# Editing a nanobody against a GntR family regulator

The target is a GntR family transcriptional regulator from Actinomycetes.

Target sequence: MTEIPEGYGPDDELDRDAPDPVYLQLAAVLVARIKRGDYPPRRAVPGVDRLVQEFGVARGTARKTLVLLAELGIVRTVVGKGSFVIEQKPSEAEPPNASGEDQADEDGLDRV

Starting nanobody, numbered sequentially along the chain: EVQLQASGGGFVQPGGSLRLSCAASGATFLTIAMGWFRQAPGKEREFVSAINGFNPTTHYYADSVKGRFTISRDNSKNTVYLQMNSLRAEDTATYYCAWERRYGGGKSYYYWGQGTQVTVSS

Here is the predicted structure of the unmutated complex.
């Protein structure tokens, strides 16, 4: 199971000599930036070209990072537009005694 | 793996106060929420309060506790507190600390601590 490593801040540099794979380090930095508010809900995180430019990573590494964030439900990728931050809301409506079943909260939809 | 230790329960008279603590070890970036549920005998477990893990200024309260309970978090110690003031007999329950975290495939799961008993009686 792929886990995002602990201990990375939003302004940390990536370290190719560290035991964590670079794409996981980048994912950790991006999550830290989301938590800091750099990319609020419904705003895109940097795309592949911006990640390559800012962090000096290979394009394949940047893509793998964004795919991981999408697989984890942190972003939703919209082809041709980017990877948009999903608002992370607590599952308040039901106790999770039986393995957490996510009620789909319509991401990016306006609700009364 | 997240492990949770809840403490601070006890016996108190109506109108009194208690402060619950929940220390977590192994907490992750993927925490959605950390908070408290309670269960009285013969009743379903109910939500009490939570802090949003991605937006820590966002706090949630059940209507029955608004204005009386205050949730807070100490990120340096990975601990969440529930300050319970103006306690009533209806607040008598086992209180459970819970962490909701993102797991994979867009799913989330709660991790539960051992309950701590709060008894409000004359």
């Amino acid at each position: 199971m792929t886990e995002i490593p602990e201990g990375y801040g939003p302004d940390d540099e990536l370290d190719r000599d560290a035991p964590d794979p670079v794409y996981l380090q980048l994912a950790a930095v991006l999550v830290a930036r989301i938590k800091r508010g750099d990319y609020p809900p419904r705003r895109a995180v940097p795309g592949v070209d911006r990640l390559v430019q800012e962090f000096g990573v290979a394009r394949g590494t940047a893509r793998k990072t964004l795919v991981l964030l999408a697989e984890l439900g942190i972003v939703r990728t919209v082809v041709g537009k980017g990877s948009f931050v999903i608002e992370q809301k607590p599952s308040e409506a039901e106790p999770p005694n039986a393995s957490g079943e996510d009620q789909a909260d319509e991401d990016g939809l306006d609700r009364v | 793996e997240v492990q949770l230790q809840a403490s601070g329960g006890g016996f108190v008279q109506p109108g009194g106060s208690l402060r619950l603590s929940c220390a977590a070890s192994g907490a992750t970036f993927l925490t959605i929420a950390m908070g408290w549920f309670r269960q009285a005998p013969g009743k379903e477990r109910e939500f009490v309060s939570a802090i949003n893990g991605f937006n820590p200024t966002t706090h949630y309260y059940a209507d029955s506790v608004k204005g009386r309970f205050t949730i807070s978090r100490d990120n340096s110690k990975n601990t969440v507190y529930l300050q319970m003031n103006s306690l009533r007999a209806e607040d008598t329950a086992t209180y459970y600390c819970a962490w909701e975290r993102r797991y994979g495939g867009g799913k989330s799961y709660y991790y539960w601590g051992q309950g701590t008993q709060v008894t409000v009686s004359s």

All structures and binding effects here are computed rather than measured.

## 1. G104→L and Y109→K

If the binder is given G104→L and Y109→K, both in CDR3, it is predicted to bind the target better. Glycine only grazes the target's helical E71 and L72, whereas leucine rests against both. K109 brushes target D105, where tyrosine had no lasting partner. The added packing plausibly helps, but the pose shifts and neither edit is tested alone. This variant becomes the parent, the design on which the next edit is made.

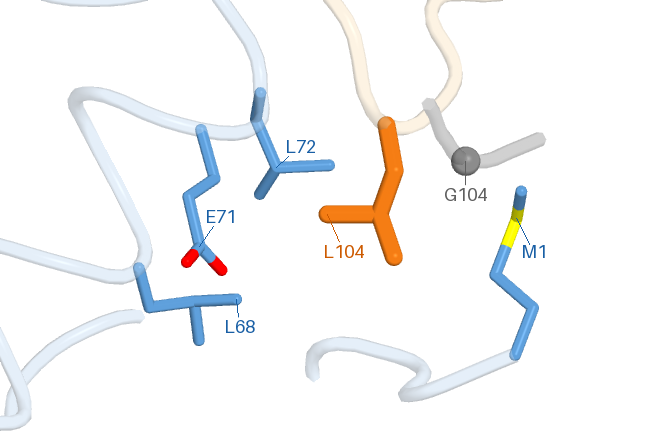
G104→L, with the old residue gray, the new one orange and target M1, L68, E71 and L72 blue. Here and below, any dashes link polar atoms that lie close in one sampled model; the description keeps to bonds found in a majority of the models.

## 2. F29→V

With F29→V in CDR1, predicted affinity increases. Phenylalanine lies against target I4, A28 and V31. Valine trades A28 for E6, and its backbone hydrogen-bonds to target E6 as well as K35. A smaller hydrophobic side chain may let the loop settle more comfortably. The edit is carried forward.

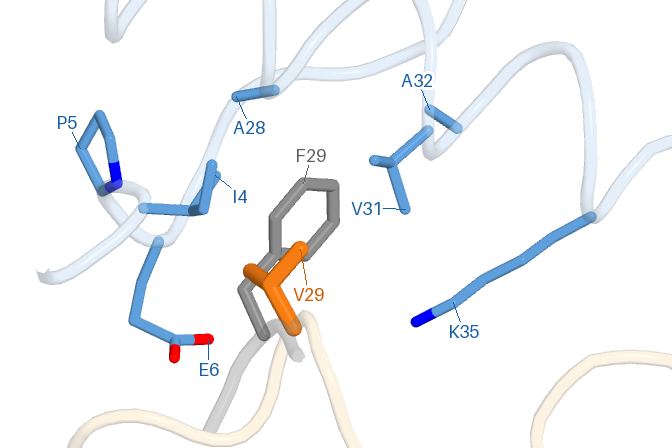
F29→V among target I4, E6, A28, V31 and K35.

## 3. T28→K and K107→R

The binder is changed by T28→K in CDR1 and K107→R in CDR3. The expected result is weaker binding. Lysine replaces threonine's side-chain hydrogen bond to target E6 with packing and a salt bridge, while R107 just reaches target L109. In the shifted pose, binder F37 also meets target E92. These apparent gains do not explain the decline, and the parent stays.

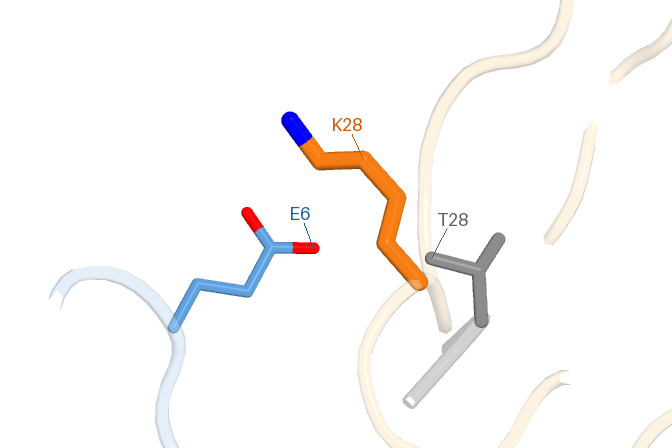
T28→K beside target E6.

## 4. A33→Q and G106→K

Carrying A33→Q in CDR1 and G106→K in CDR3, the binder is predicted to bind far worse than the parent. Originally, A33 sits against target P90, and G106 shares a backbone hydrogen bond with target E71. The variant cannot be placed reliably, so crowding by either larger side chain is only a guess. Both edits are dropped.

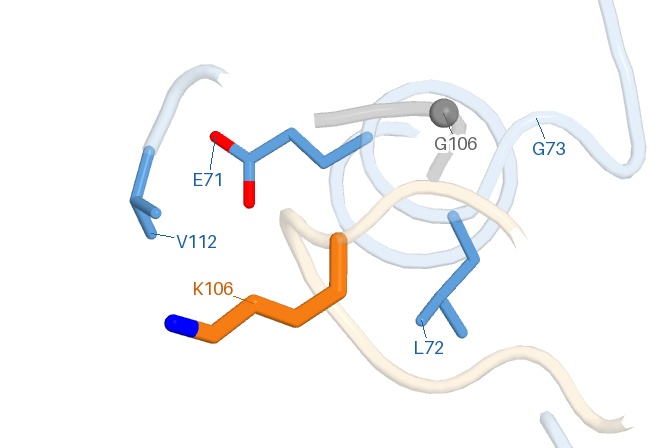
G106→K laid onto the parent's pose, near target E71, L72 and G73.

## 5. N52→D

Give the binder N52→D in CDR2, and it is expected to bind far worse. Asparagine hydrogen-bonds to the backbone of target Q88. Aspartate is similar in shape, but it loses that bond and ends up near target E87, another negative charge. The missing amide donor and the repulsion probably both hurt. The parent keeps N52.

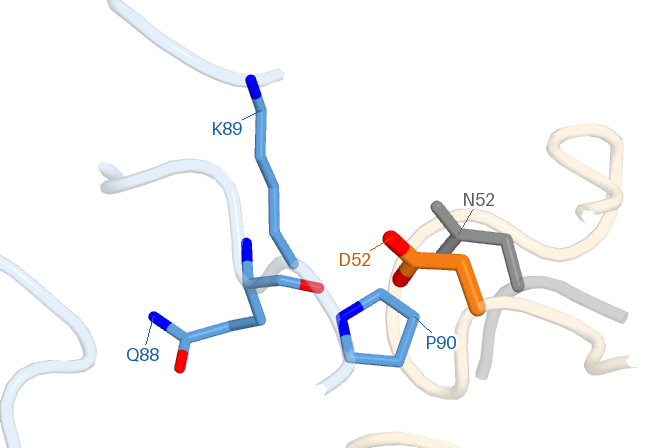
N52→D beside target Q88, K89 and P90.

## 6. S108→Q and Y110→W

After S108→Q and Y110→W in CDR3, affinity is expected to stay about the same. Serine skims target S91 and A104, while glutamine hydrogen-bonds to the backbone of target K89. Tryptophan preserves tyrosine's bond to the target's S91 backbone and leans on P96 instead of A93. Binder I32 also gains contact with target K89. The rearrangement brings no clear advantage and is not kept.

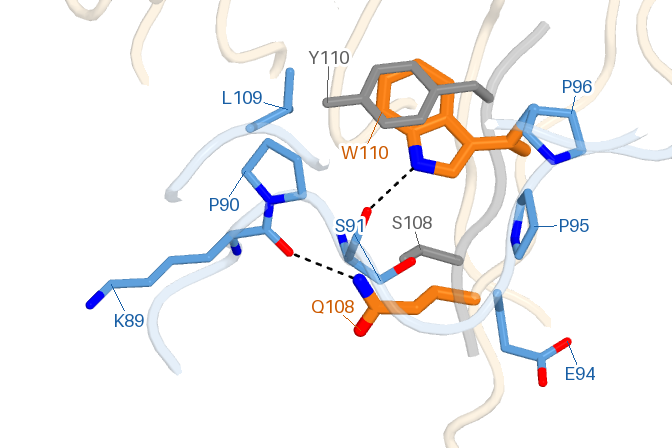
S108→Q and Y110→W near target K89, S91 and P96.

## 7. G106→S and K107→L

CDR3 is changed by G106→S and K107→L. What follows for modelled binding is essentially no net effect. Serine maintains the backbone bond to target E71, and leucine, like lysine, finds no steady partner, which may explain the tolerance. Elsewhere, binder F54 loses touch with target I34. The parent is unchanged.

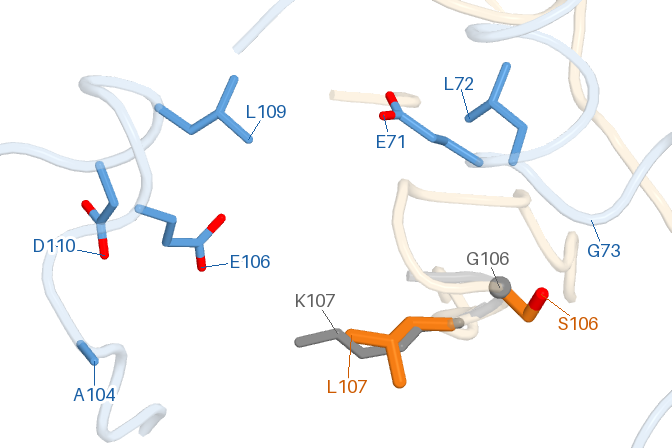
G106→S and K107→L with target E71, L72, G73 and L109.

## 8. N52→G and F54→R

Carrying N52→G and F54→R in CDR2, the binder has far weaker computed binding than the parent. Glycine removes the amide that bonds to the target's Q88 backbone. Arginine puts a charge where phenylalanine nestles among target V31, I34, K35, I74 and Q88, a substantially hydrophobic patch. Either loss could be responsible, and no trustworthy pose emerges. Neither edit is kept.

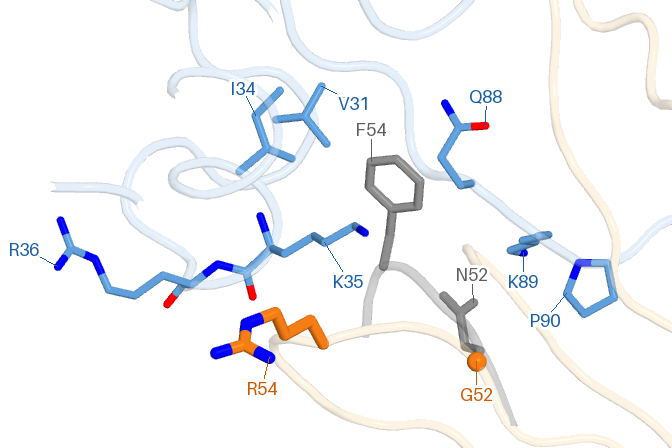
N52→G and F54→R laid onto the parent's pose, near target V31, I34, K35 and Q88.

## 9. E100→L

If CDR3 receives E100→L, the binder is predicted to bind worse. Glutamate lies against target S91 and hydrogen-bonds to both its backbone and its side chain. Leucine can make neither bond and rests on target P90 instead. That nonpolar contact seems an inadequate replacement, and E100 stays.

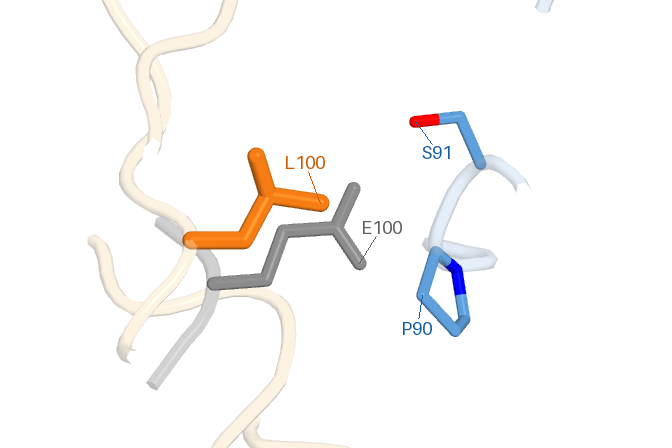
E100→L beside target P90 and S91.

## 10. R102→L

In the event of R102→L in CDR3, affinity is predicted to increase. Arginine contacts target L72 and hydrogen-bonds to target Q88. As the pose adjusts, leucine packs against target I74 and Q88. Covering the hydrophobic I74 may be worth more than a hydrogen bond from a flexible, charged side chain. This variant becomes the parent.

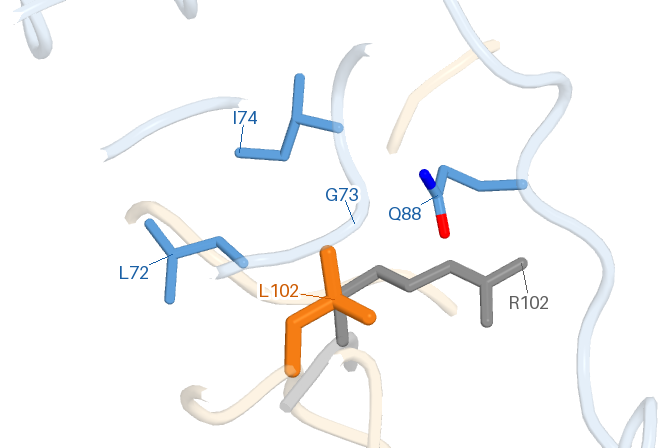
R102→L among target L72, I74 and Q88.

## 11. E100→D

The binder is changed by E100→D in CDR3. A large impairment of binding is predicted. Aspartate retains the charge and the hydrogen bonds to target S91, but loses the packing that glutamate makes with P90 and S91 in this parent. The pose shifts, bringing binder Y110 onto target A93. Being one carbon shorter, aspartate may hold its bonds at the expense of fit. The edit is dropped.

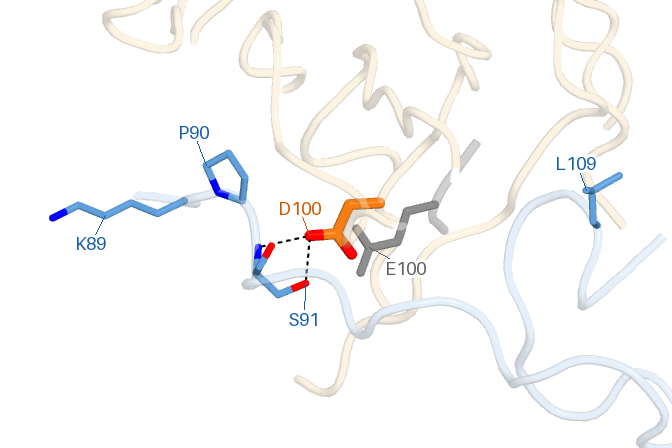
E100→D near target K89, P90 and S91.

## 12. L104→V

Carrying L104→V in CDR3, the binder is expected to bind worse than the parent. Leucine spans target E71 and L72, while the shorter valine reaches only L72. This single edit suggests that coverage of the helix matters, so L104 remains.

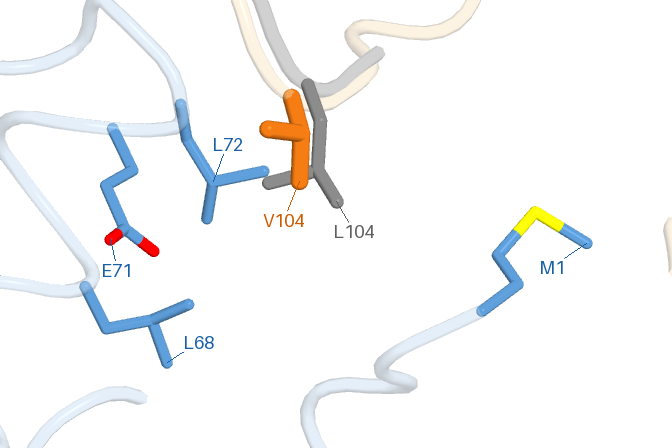
L104→V beside target L68, E71 and L72.

## 13. E100→V

If the binder is given E100→V in CDR3, it is predicted to bind far worse. Valine holds none of glutamate's contacts with target P90 and S91, and binder Y110 also loses its bond to the S91 backbone. Taken with leucine and aspartate, this suggests that the position needs both reach and a polar tip. Valine has neither and is discarded.

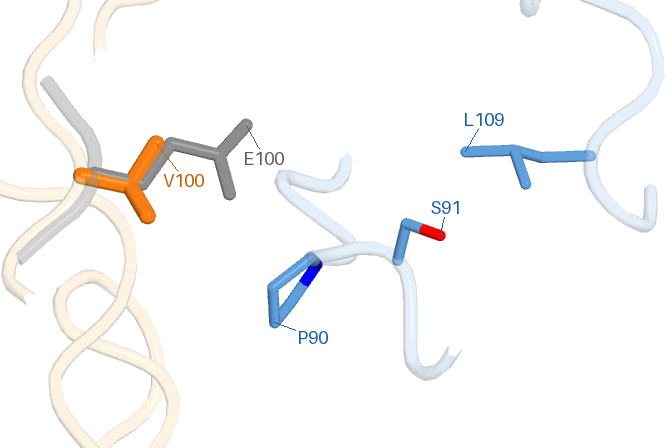
E100→V near target P90, S91 and L109.

## 14. L30→F

With L30→F in CDR1, computed affinity falls sharply. Leucine touches target I4 and L72, and phenylalanine adds V31 and I74. However, the pose moves and binder L102 comes away from target Q88. The ring may be too bulky for the surrounding fit, despite touching more of the target. The parent keeps L30.

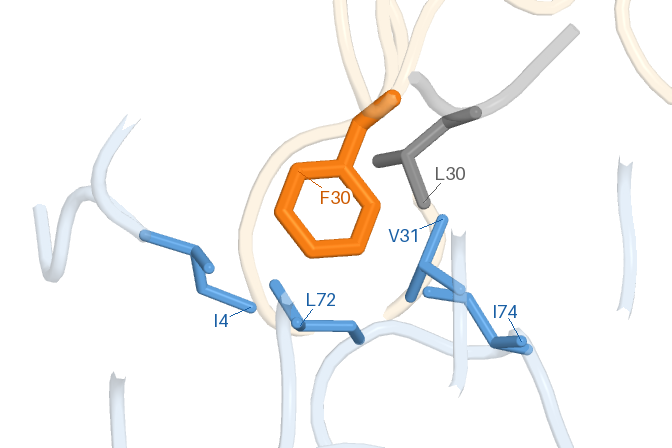
L30→F among target I4, V31, L72 and I74.

## 15. K107→F

CDR3 is changed by K107→F. The prediction is little net effect on binding. Neither side chain engages the target steadily. In the shifted pose, binder L102 trades target Q88 for L72, binder Y110 and W112 meet target A93, and binder F54 leaves target K35. These changes may cancel out, and the parent stands.

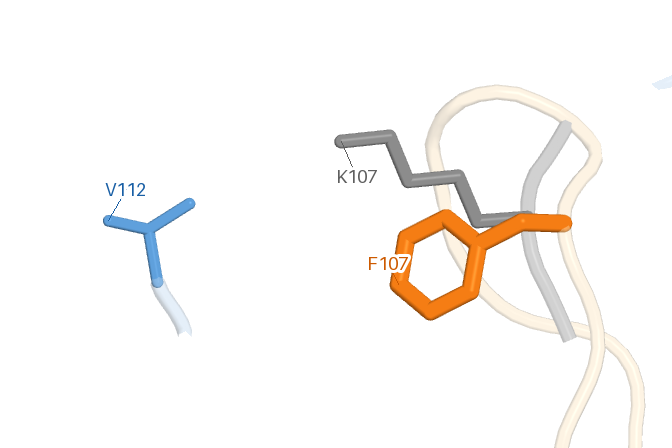
K107→F with target V112.

## 16. L102→I

Carrying L102→I in CDR3, the binder is modelled to bind much like the parent. Isoleucine gives up target Q88 but stays against I74, consistent with that hydrophobic contact being the more useful one. L102 is retained.

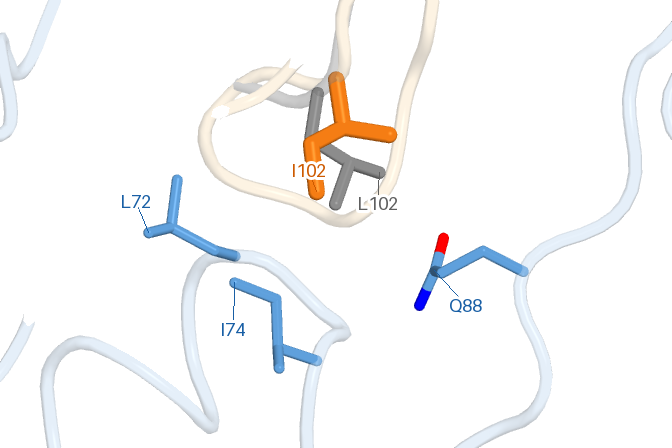
L102→I among target L72, I74 and Q88.

## 17. T28→V

Given T28→V in CDR1, the binder is expected to bind about as well as before. Valine lacks the hydroxyl that bonds to target E6, but the backbone bond to E6 survives. Binder Y110 also loses its bond to target S91. Both lost bonds appear dispensable here, though there is no gain to carry forward.

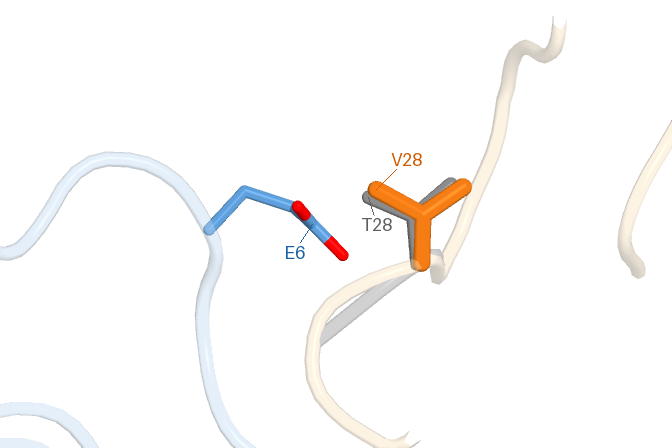
T28→V beside target E6.

## 18. I32→H

In the event of I32→H in CDR1, affinity is expected to drop steeply. Isoleucine presses against target Q88, whereas the histidine variant yields no dependable pose. A flat, more polar ring may fit this space poorly, but there are no contacts to confirm it. The edit is dropped.

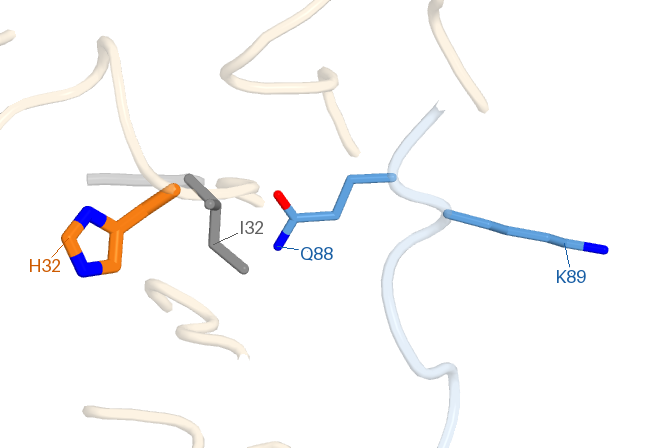
I32→H near target Q88 and K89.

## The resulting design

The best design carries F29→V, R102→L, G104→L and Y109→K. It is predicted to bind far better than the starting nanobody, through a confidently modelled interface.

Final sequence: EVQLQASGGGFVQPGGSLRLSCAASGATVLTIAMGWFRQAPGKEREFVSAINGFNPTTHYYADSVKGRFTISRDNSKNTVYLQMNSLRAEDTATYYCAWERLYLGGKSKYYWGQGTQVTVSS

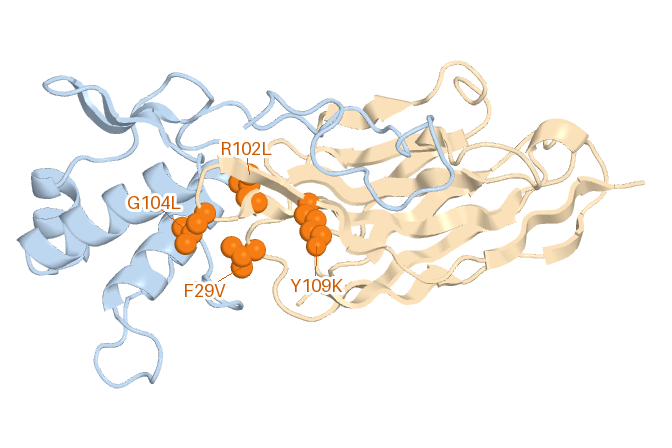
The final complex, with the target pale blue, the binder pale orange and the side chains that differ from the start as orange spheres.

## What this target wants from a binder

Against the target's I4, V31, L72 and I74, the predictions favor aliphatic side chains of suitable size: valine at binder position 29, leucine at 30 and 104, and leucine or isoleucine at 102. Binder F54 adds aromatic packing there, although it is never edited alone.

Along target Q88 to S91, they favor the binder's hydrophobic I32, the neutral amide of N52, and the length and hydrogen bonding of E100. Binder position 107 is tolerant, 28 accepts valine, and the contribution of K109 is unresolved.

The predictions argue against an acid at binder position 52, a shorter or nonpolar residue at 100, phenylalanine at 30, histidine at 32 and a smaller side chain at 104. They also disfavor, as pairs, T28→K with K107→R, A33→Q with G106→K, and N52→G with F54→R. Extra contacts alone do not ensure better predicted binding, so match each side chain's size and polarity to its site.